# Editing a nanobody against a Vibrio DUF4314 protein

Target, a DUF4314 domain-containing protein from the Vibrio harveyi group: MKIEGMPSQFKVNMVKNSFPEGTRIEMLSMQNDPDPIPTGTKGTVKSVDDMGTLLMSWDNGRTLGVCVLEGDEVKII

Starting nanobody (VHH): QVQLVESGGGLVQAGGSLTLSCVASGRTYNIQAMGWFRQAPGKEREFVAAINLIDGITNYADSVKGRFTISRDDAKNTVYLQMNSLKPEETAVYYCAALRFDTDDGRFKPKDYWGQGTQVTVSS

Backbone model:
Amino acid sequence: MKIEGMPSQFKVNMVKNSFPEGTRIEMLSMQNDPDPIPTGTKGTVKSVDDMGTLLMSWDNGRTLGVCVLEGDEVKII
Amino acid sequence: QVQLVESGGGLVQAGGSLTLSCVASGRTYNIQAMGWFRQAPGKEREFVAAINLIDGITNYADSVKGRFTISRDDAKNTVYLQMNSLKPEETAVYYCAALRFDTDDGRFKPKDYWGQGTQVTVSS
């Protein structure tokens, strides 16, 4: 679900506060990518960029980023 | 889940001041940010000010910087907008907004909430 109304800086800071480096997550849904990270895959957050993208080290070796402000869904484990 | 109620609007002379209040109720424990938006007749709703409730960082629209101040009282679940040196073009309905995370079973679910608005009228 897209968050509307707040400035992008506040939305990005919100994501940075929720996903500090080292946070473990599980992929739940990534429907806007042609080669998504499979549901159930676990990974570690490396950082959050200035667009609110989670920069990832997935346990399967991939690094595809997660856009939690654009509909990607994850679980913090 | 979250209700936002604004107050403090009214009629004020140009150059004058008003303080708006927004009280949050319901499931307020995961509110991450609160802020103010305004909408003049026939115009799109525009951002005014916001405060991050985790780290206290504020953000203001360029048009209000130096004249408006956002602040909070966590004990009352209330956010304030102090508006000084008001201009006639700031006549609008002012809306409180909140950004809350639902973390049901660890799932990250950001959601916006909106109040019903309070009218501010600045006479020339």

The target site spans an N-terminal loop (M1 to P7), a helical stretch including F10, N13, M14 and S18, and a neighboring patch around F19, L28, V68, L69 and strand residues E73 to I76. Numbering is sequential along each chain, not an antibody scheme. Every structure, gain, loss and tie here is computed, not measured.

## Mutant 1: A50V and P110L

In the starting nanobody, our first baseline, CDR2's A50 rests against target F10 and CDR3's P110 against target M14. Following these edits, the complex shows impaired predicted binding. No reliable pose emerges, and either larger side chain could be responsible.

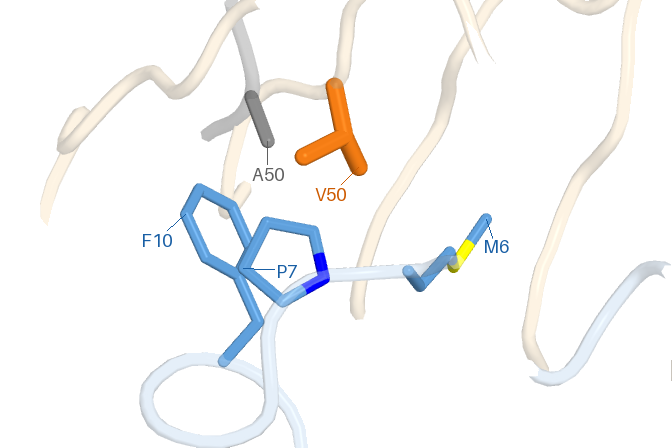
A50V beside target M6, P7 and F10, with the old side chain gray, the new one orange and target residues blue. Here and below, any dashes link polar atoms that lie close in one sampled model; a bond that most other predictions lack is treated as absent in the text.

## Mutant 2: I54L and G106L

I54 (CDR2) grazes target N17, while G106 (CDR3) makes a backbone hydrogen bond with target I76. The predicted affinity class is compromised. The pose is uncertain; leucine may not suit a backbone shape that glycine allows, but I54L changes too.

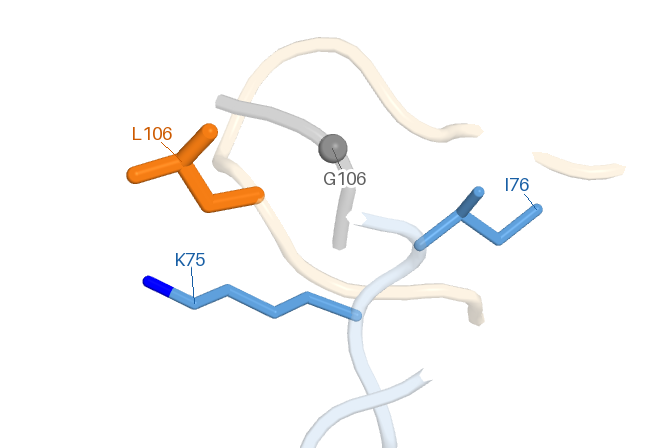
G106L near target K75 and I76.

## Mutant 3: T58I

T58 in CDR2 only brushes target F10. With T58I, modelled binding appears unaffected. Isoleucine finds no lasting contact, suggesting a peripheral position.

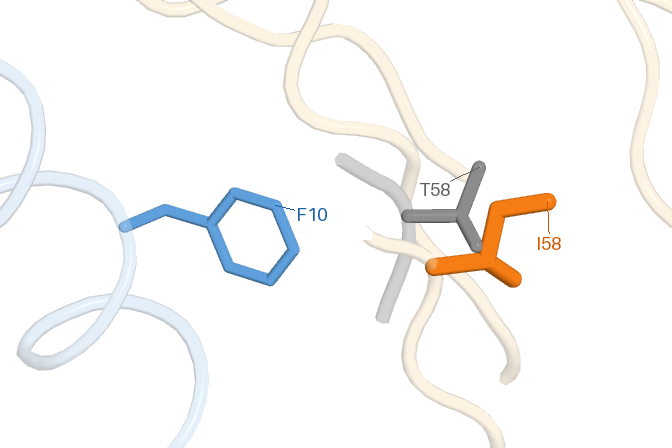
T58I near target F10.

## Mutant 4: T58F and A98I

T58 skims target F10, and A98 in CDR3 skims target M6. Predicted affinity after these edits stands far below the baseline's. There is no dependable pose. Since position 58 has just accepted a larger residue, crowding at 98 is the likelier explanation.

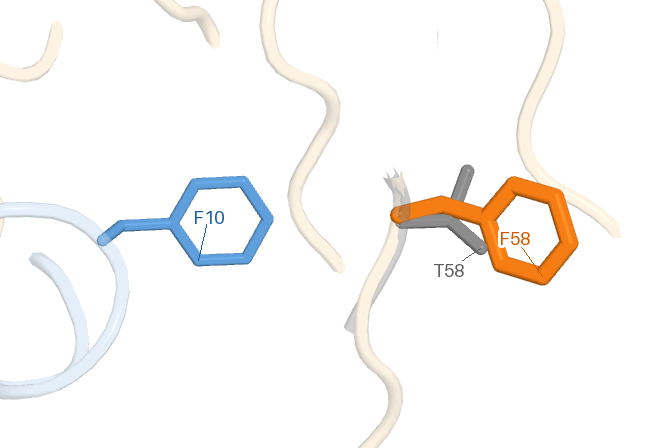
T58F near target F10, with the mutant overlaid on the baseline pose.

## Mutant 5: A50M and A98F

These alanines sit against target F10 and at the edge of target M6, respectively. Following the edits, predicted binding is severely impaired. The model cannot settle on a pose, perhaps because one or both positions lack room.

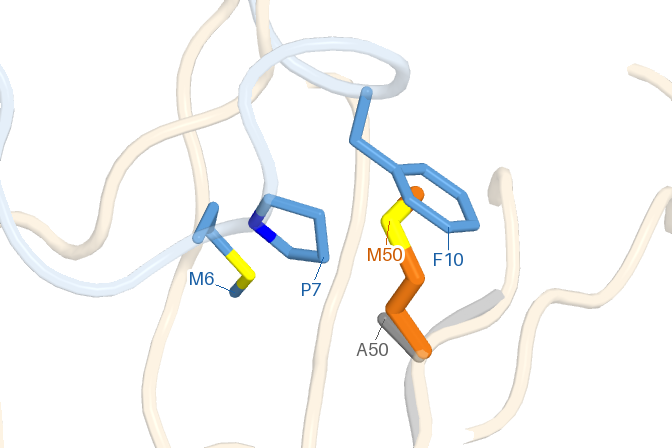
A50M near target M6, P7 and F10, with the mutant overlaid on the baseline pose.

## Mutant 6: A33V, G35V and T58F

In CDR1, A33 contacts target F10 and G35 grazes target M6; T58 is at the fringe of F10. The computed affinity class is essentially unaltered.

V33 keeps F10, V35 brushes I3 and M6, and F58 stays marginal. Binder Q32 gains a hydrogen bond to target S18, and binder D112 and W114 reach target I3, without net benefit. T58F being tolerated here points further toward A98I in mutant 4.

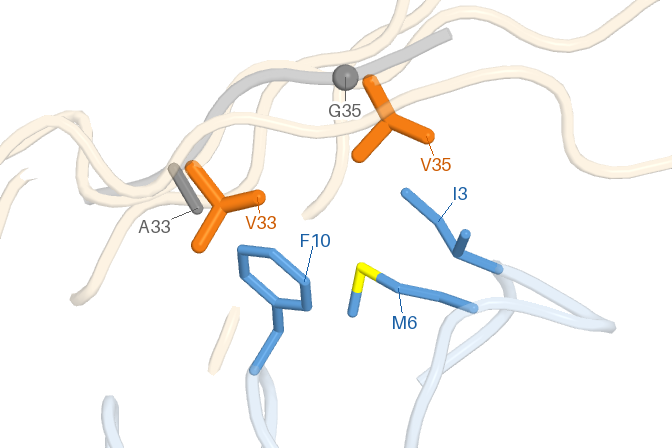
A33V and G35V near target I3, M6 and F10.

## Mutant 7: N52S and R107D

N52 (CDR2) lies against target F10. R107 (CDR3) leans on target L28 and forms a salt bridge with E73. With both edits, predicted binding appears unaffected.

S52 keeps F10, which binder L99 now also meets. D107 loses its contacts, as you might expect for an acid near a glutamate. Either the salt bridge matters little or serine compensates.

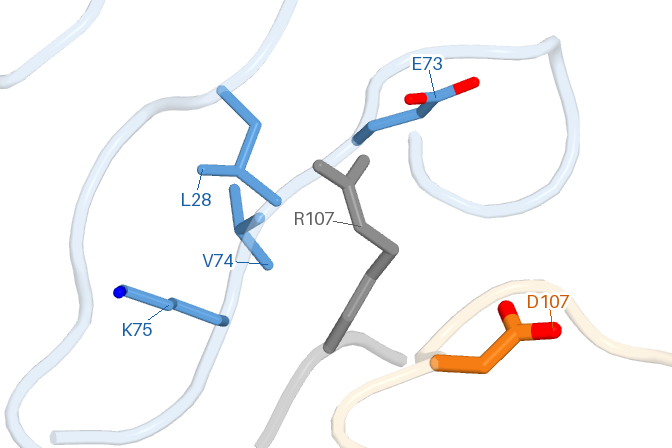
R107D near target L28, E73, V74 and K75.

## Mutant 8: A50V, I51R and F108P

A50 contacts target F10, which CDR2 neighbor I51 only grazes. F108 (CDR3) covers target S18, F19 and V68 and hydrogen-bonds to V74, backbone to backbone. Predicted affinity stands about level with the baseline's.

V50 touches M6, P7 and F10, while R51 remains peripheral. P108 meets F19 and I76 but, lacking a backbone NH, loses the V74 bond. Binder F101 spreads onto target V15 and F19, possibly compensating. Valine can apparently fit at 50, casting suspicion on P110L in mutant 1.

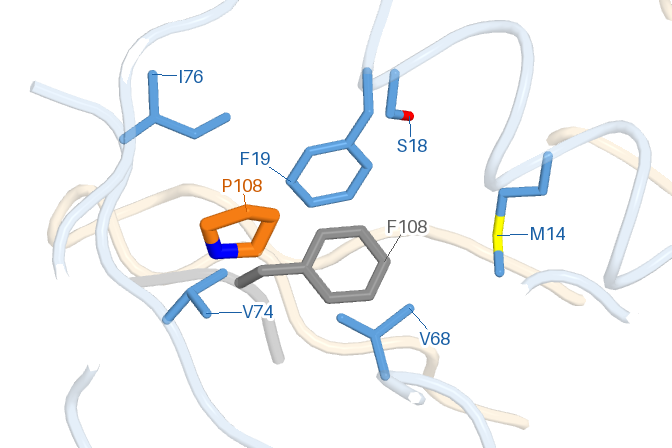
F108P near target M14, S18, F19, V68, V74 and I76.

## Mutant 9: N59T and A98L

N59 (CDR2) sits against target F10, and A98 just reaches target M6. Following these edits, modelled binding is impaired. No trustworthy pose results. Every enlargement of A98 has accompanied a decline, suggesting tight space, though none is tested alone.

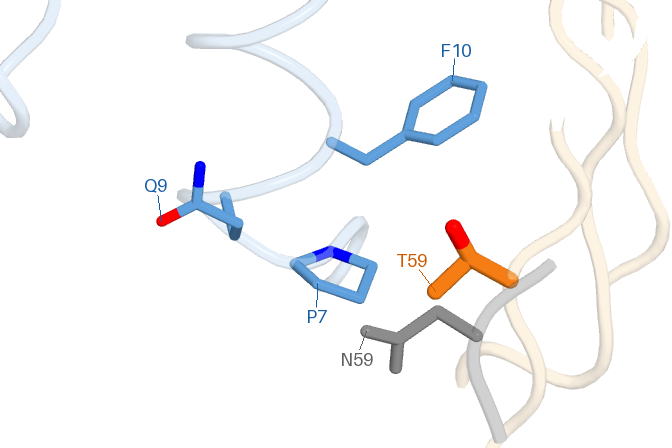
N59T near target P7, Q9 and F10.

## Mutant 10: R100L and F101W

In CDR3, R100 has no stable target contact and F101 rests on target M14. The predicted affinity class is greatly improved, making this the baseline.

L100 only grazes M14, but W101 spans M14, V15, S18, F19 and V68 and hydrogen-bonds to S18. An indole, with its broad face and polar NH, plausibly suits this mostly greasy patch, though the edits are not separated. Binder F108 trades S18 and V68 for I76, and G106 loses its backbone bond. Binder L99 and K109 pick up target F10 and E73, respectively.

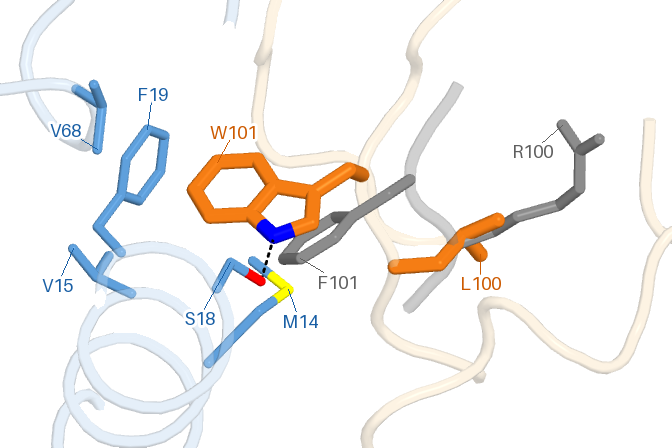
F101W and R100L near target M14, V15, S18, F19 and V68.

## Mutant 11: N52S

N52, which contacts target F10, now changes alone. With serine present, predicted binding appears enhanced, and the edit joins the baseline.

S52 retains F10 and hydrogen-bonds to target N13, while binder I54 settles against N13, M14 and N17. The shorter side chain probably lets CDR2 nestle against the helix. The tie in mutant 7 may reflect R107D or the different background.

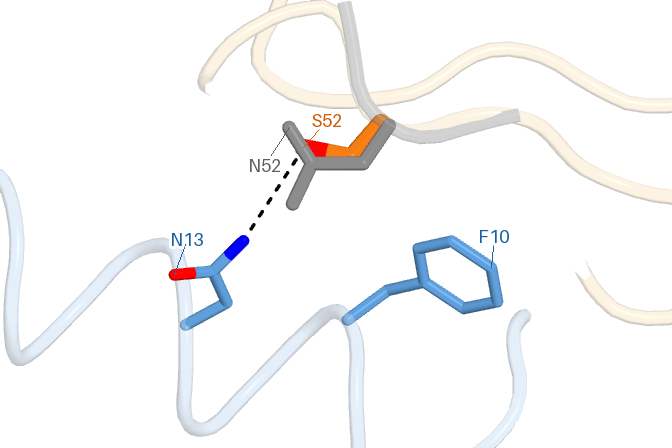
N52S near target F10 and N13.

## Mutant 12: P110M

In this baseline, P110 rests on target L69. Computed affinity after the edit stands below the baseline's.

M110 reaches K11 and M14 as well as L69, but binder I54 loses M14 and W101 loses V68. Proline may hold CDR3 in a useful shape, which would also fit mutant 1.

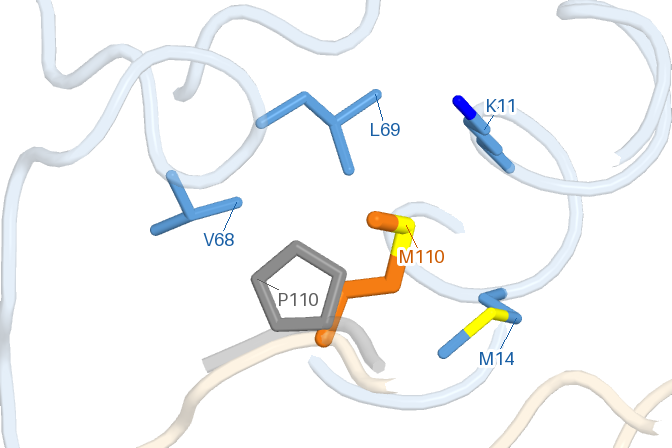
P110M near target K11, M14, V68 and L69.

## Mutant 13: W101V and D112T

W101 covers the target patch from M14 to F19 plus V68, and D112 (CDR3) touches target G5. Following these edits, predicted binding is roughly unchanged, so the baseline stays.

V101 keeps only M14, and T112 has no lasting contact. However, binder F108 returns from I76 to S18 and V68, and G106 regains its I76 bond. Positions 101 and 108 seem to share this patch, so tryptophan is not indispensable.

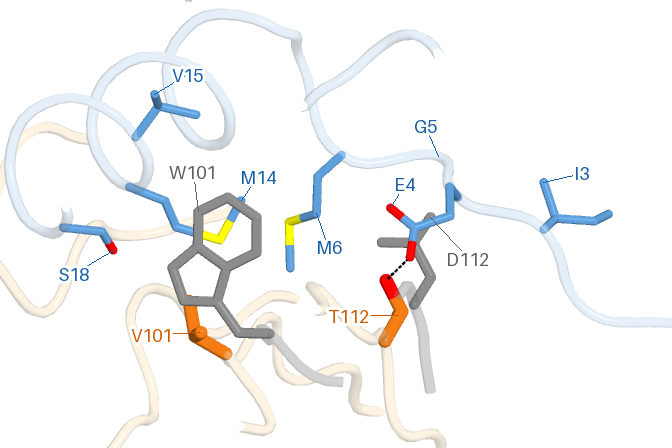
W101V and D112T near target I3, E4, G5, M6, M14, V15 and S18.

## Mutant 14: A50D and K109H

A50 lies against target F10, and K109 (CDR3) against target E73. The predicted affinity class is heavily compromised.

H109 keeps E73 and hydrogen-bonds to it. D50 still meets F10, but binder S52 and I54 both lose N13, and I54 loses M14. Burying a carboxylate against an aromatic ring is the likely cost, though weakening the positive charge at 109 may contribute.

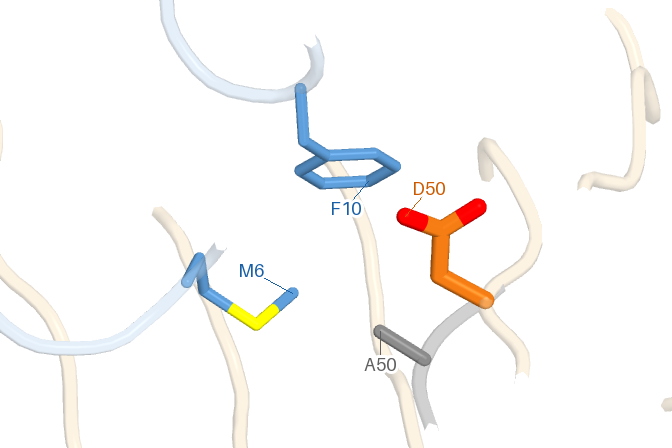
A50D near target M6 and F10.

## Mutant 15: L100K and T103I

L100 grazes target M14, while T103 (CDR3) has no stable target contact. With these edits, modelled binding appears enhanced, and both enter the baseline.

K100 remains marginal and I103 stays off the target. Framework W114 gains target G5 as I54 loses M14. These contacts do not explain the gain.

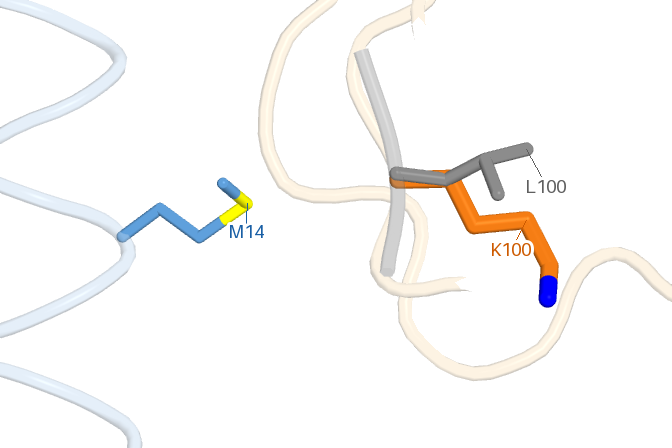
L100K near target M14.

## Mutant 16: T58W, R107H and F108H

T58 brushes target F10. R107 touches target L28 and salt-bridges E73, while F108 contacts F19 and I76 and makes the V74 backbone bond. Predicted affinity stands above the baseline's, so all three edits are kept.

W58 skims Q9 and F10. H107 retains L28 and hydrogen-bonds to E73, and H108 preserves the phenylalanine's contacts. Framework F47 gains target G5 and M6, and A50 gains M6. Binder K109 and D112 lose salt bridges to E73 and K11, and W114 loses G5. Histidine's flat, polar ring may suit this strand edge, but no single edit can take the credit.

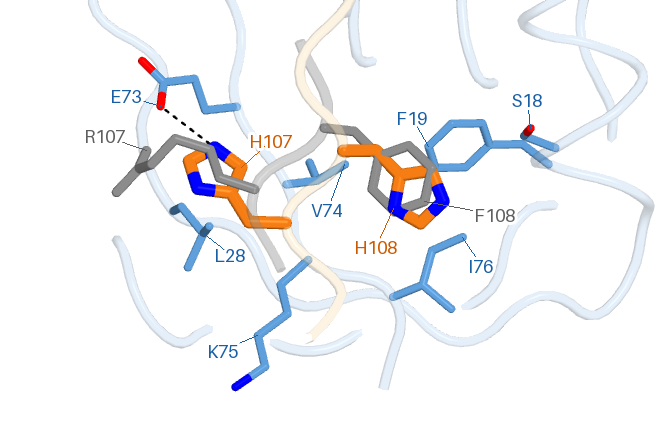
R107H and F108H near target S18, F19, L28, E73, V74, K75 and I76.

## What this target wants

Mutant 16 is the best overall, with a confidently modelled interface and far better predicted binding than the start. It carries N52S, T58W, R100K, F101W, T103I, R107H and F108H.

Its sequence: QVQLVESGGGLVQAGGSLTLSCVASGRTYNIQAMGWFRQAPGKEREFVAAISLIDGIWNYADSVKGRFTISRDDAKNTVYLQMNSLKPEETAVYYCAALKWDIDDGHHKPKDYWGQGTQVTVSS

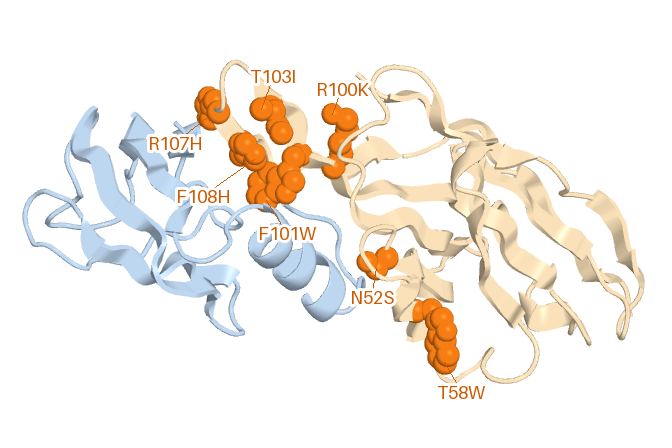
The final complex, target pale blue and binder pale orange, with side chains that differ from the start as orange spheres.

The predictions favor a largely nonpolar face over target I3, M6, P7, F10 and M14, built from binder F37, F47 and L99 with small residues at 33 and 50. Serine at 52, hydrogen-bonding to target N13, is the one gain isolated to a single edit.

In CDR3, they favor covering target S18 and F19 from positions 101 and 108, with W101 and H108 in the best design, though valine at 101 is tolerated alongside D112T and F108. Backbone bonds from binder 106 and 108 to target I76 and V74 secure the strand edge. Histidine at 107 suits target L28 and E73, with no salt bridge required.

The predictions argue against replacing P110 and, less firmly because other edits came along, against enlarging A98 or G106 or putting methionine or aspartate at 50. Added contacts alone are a poor guide, since neighboring residues can lose theirs in exchange.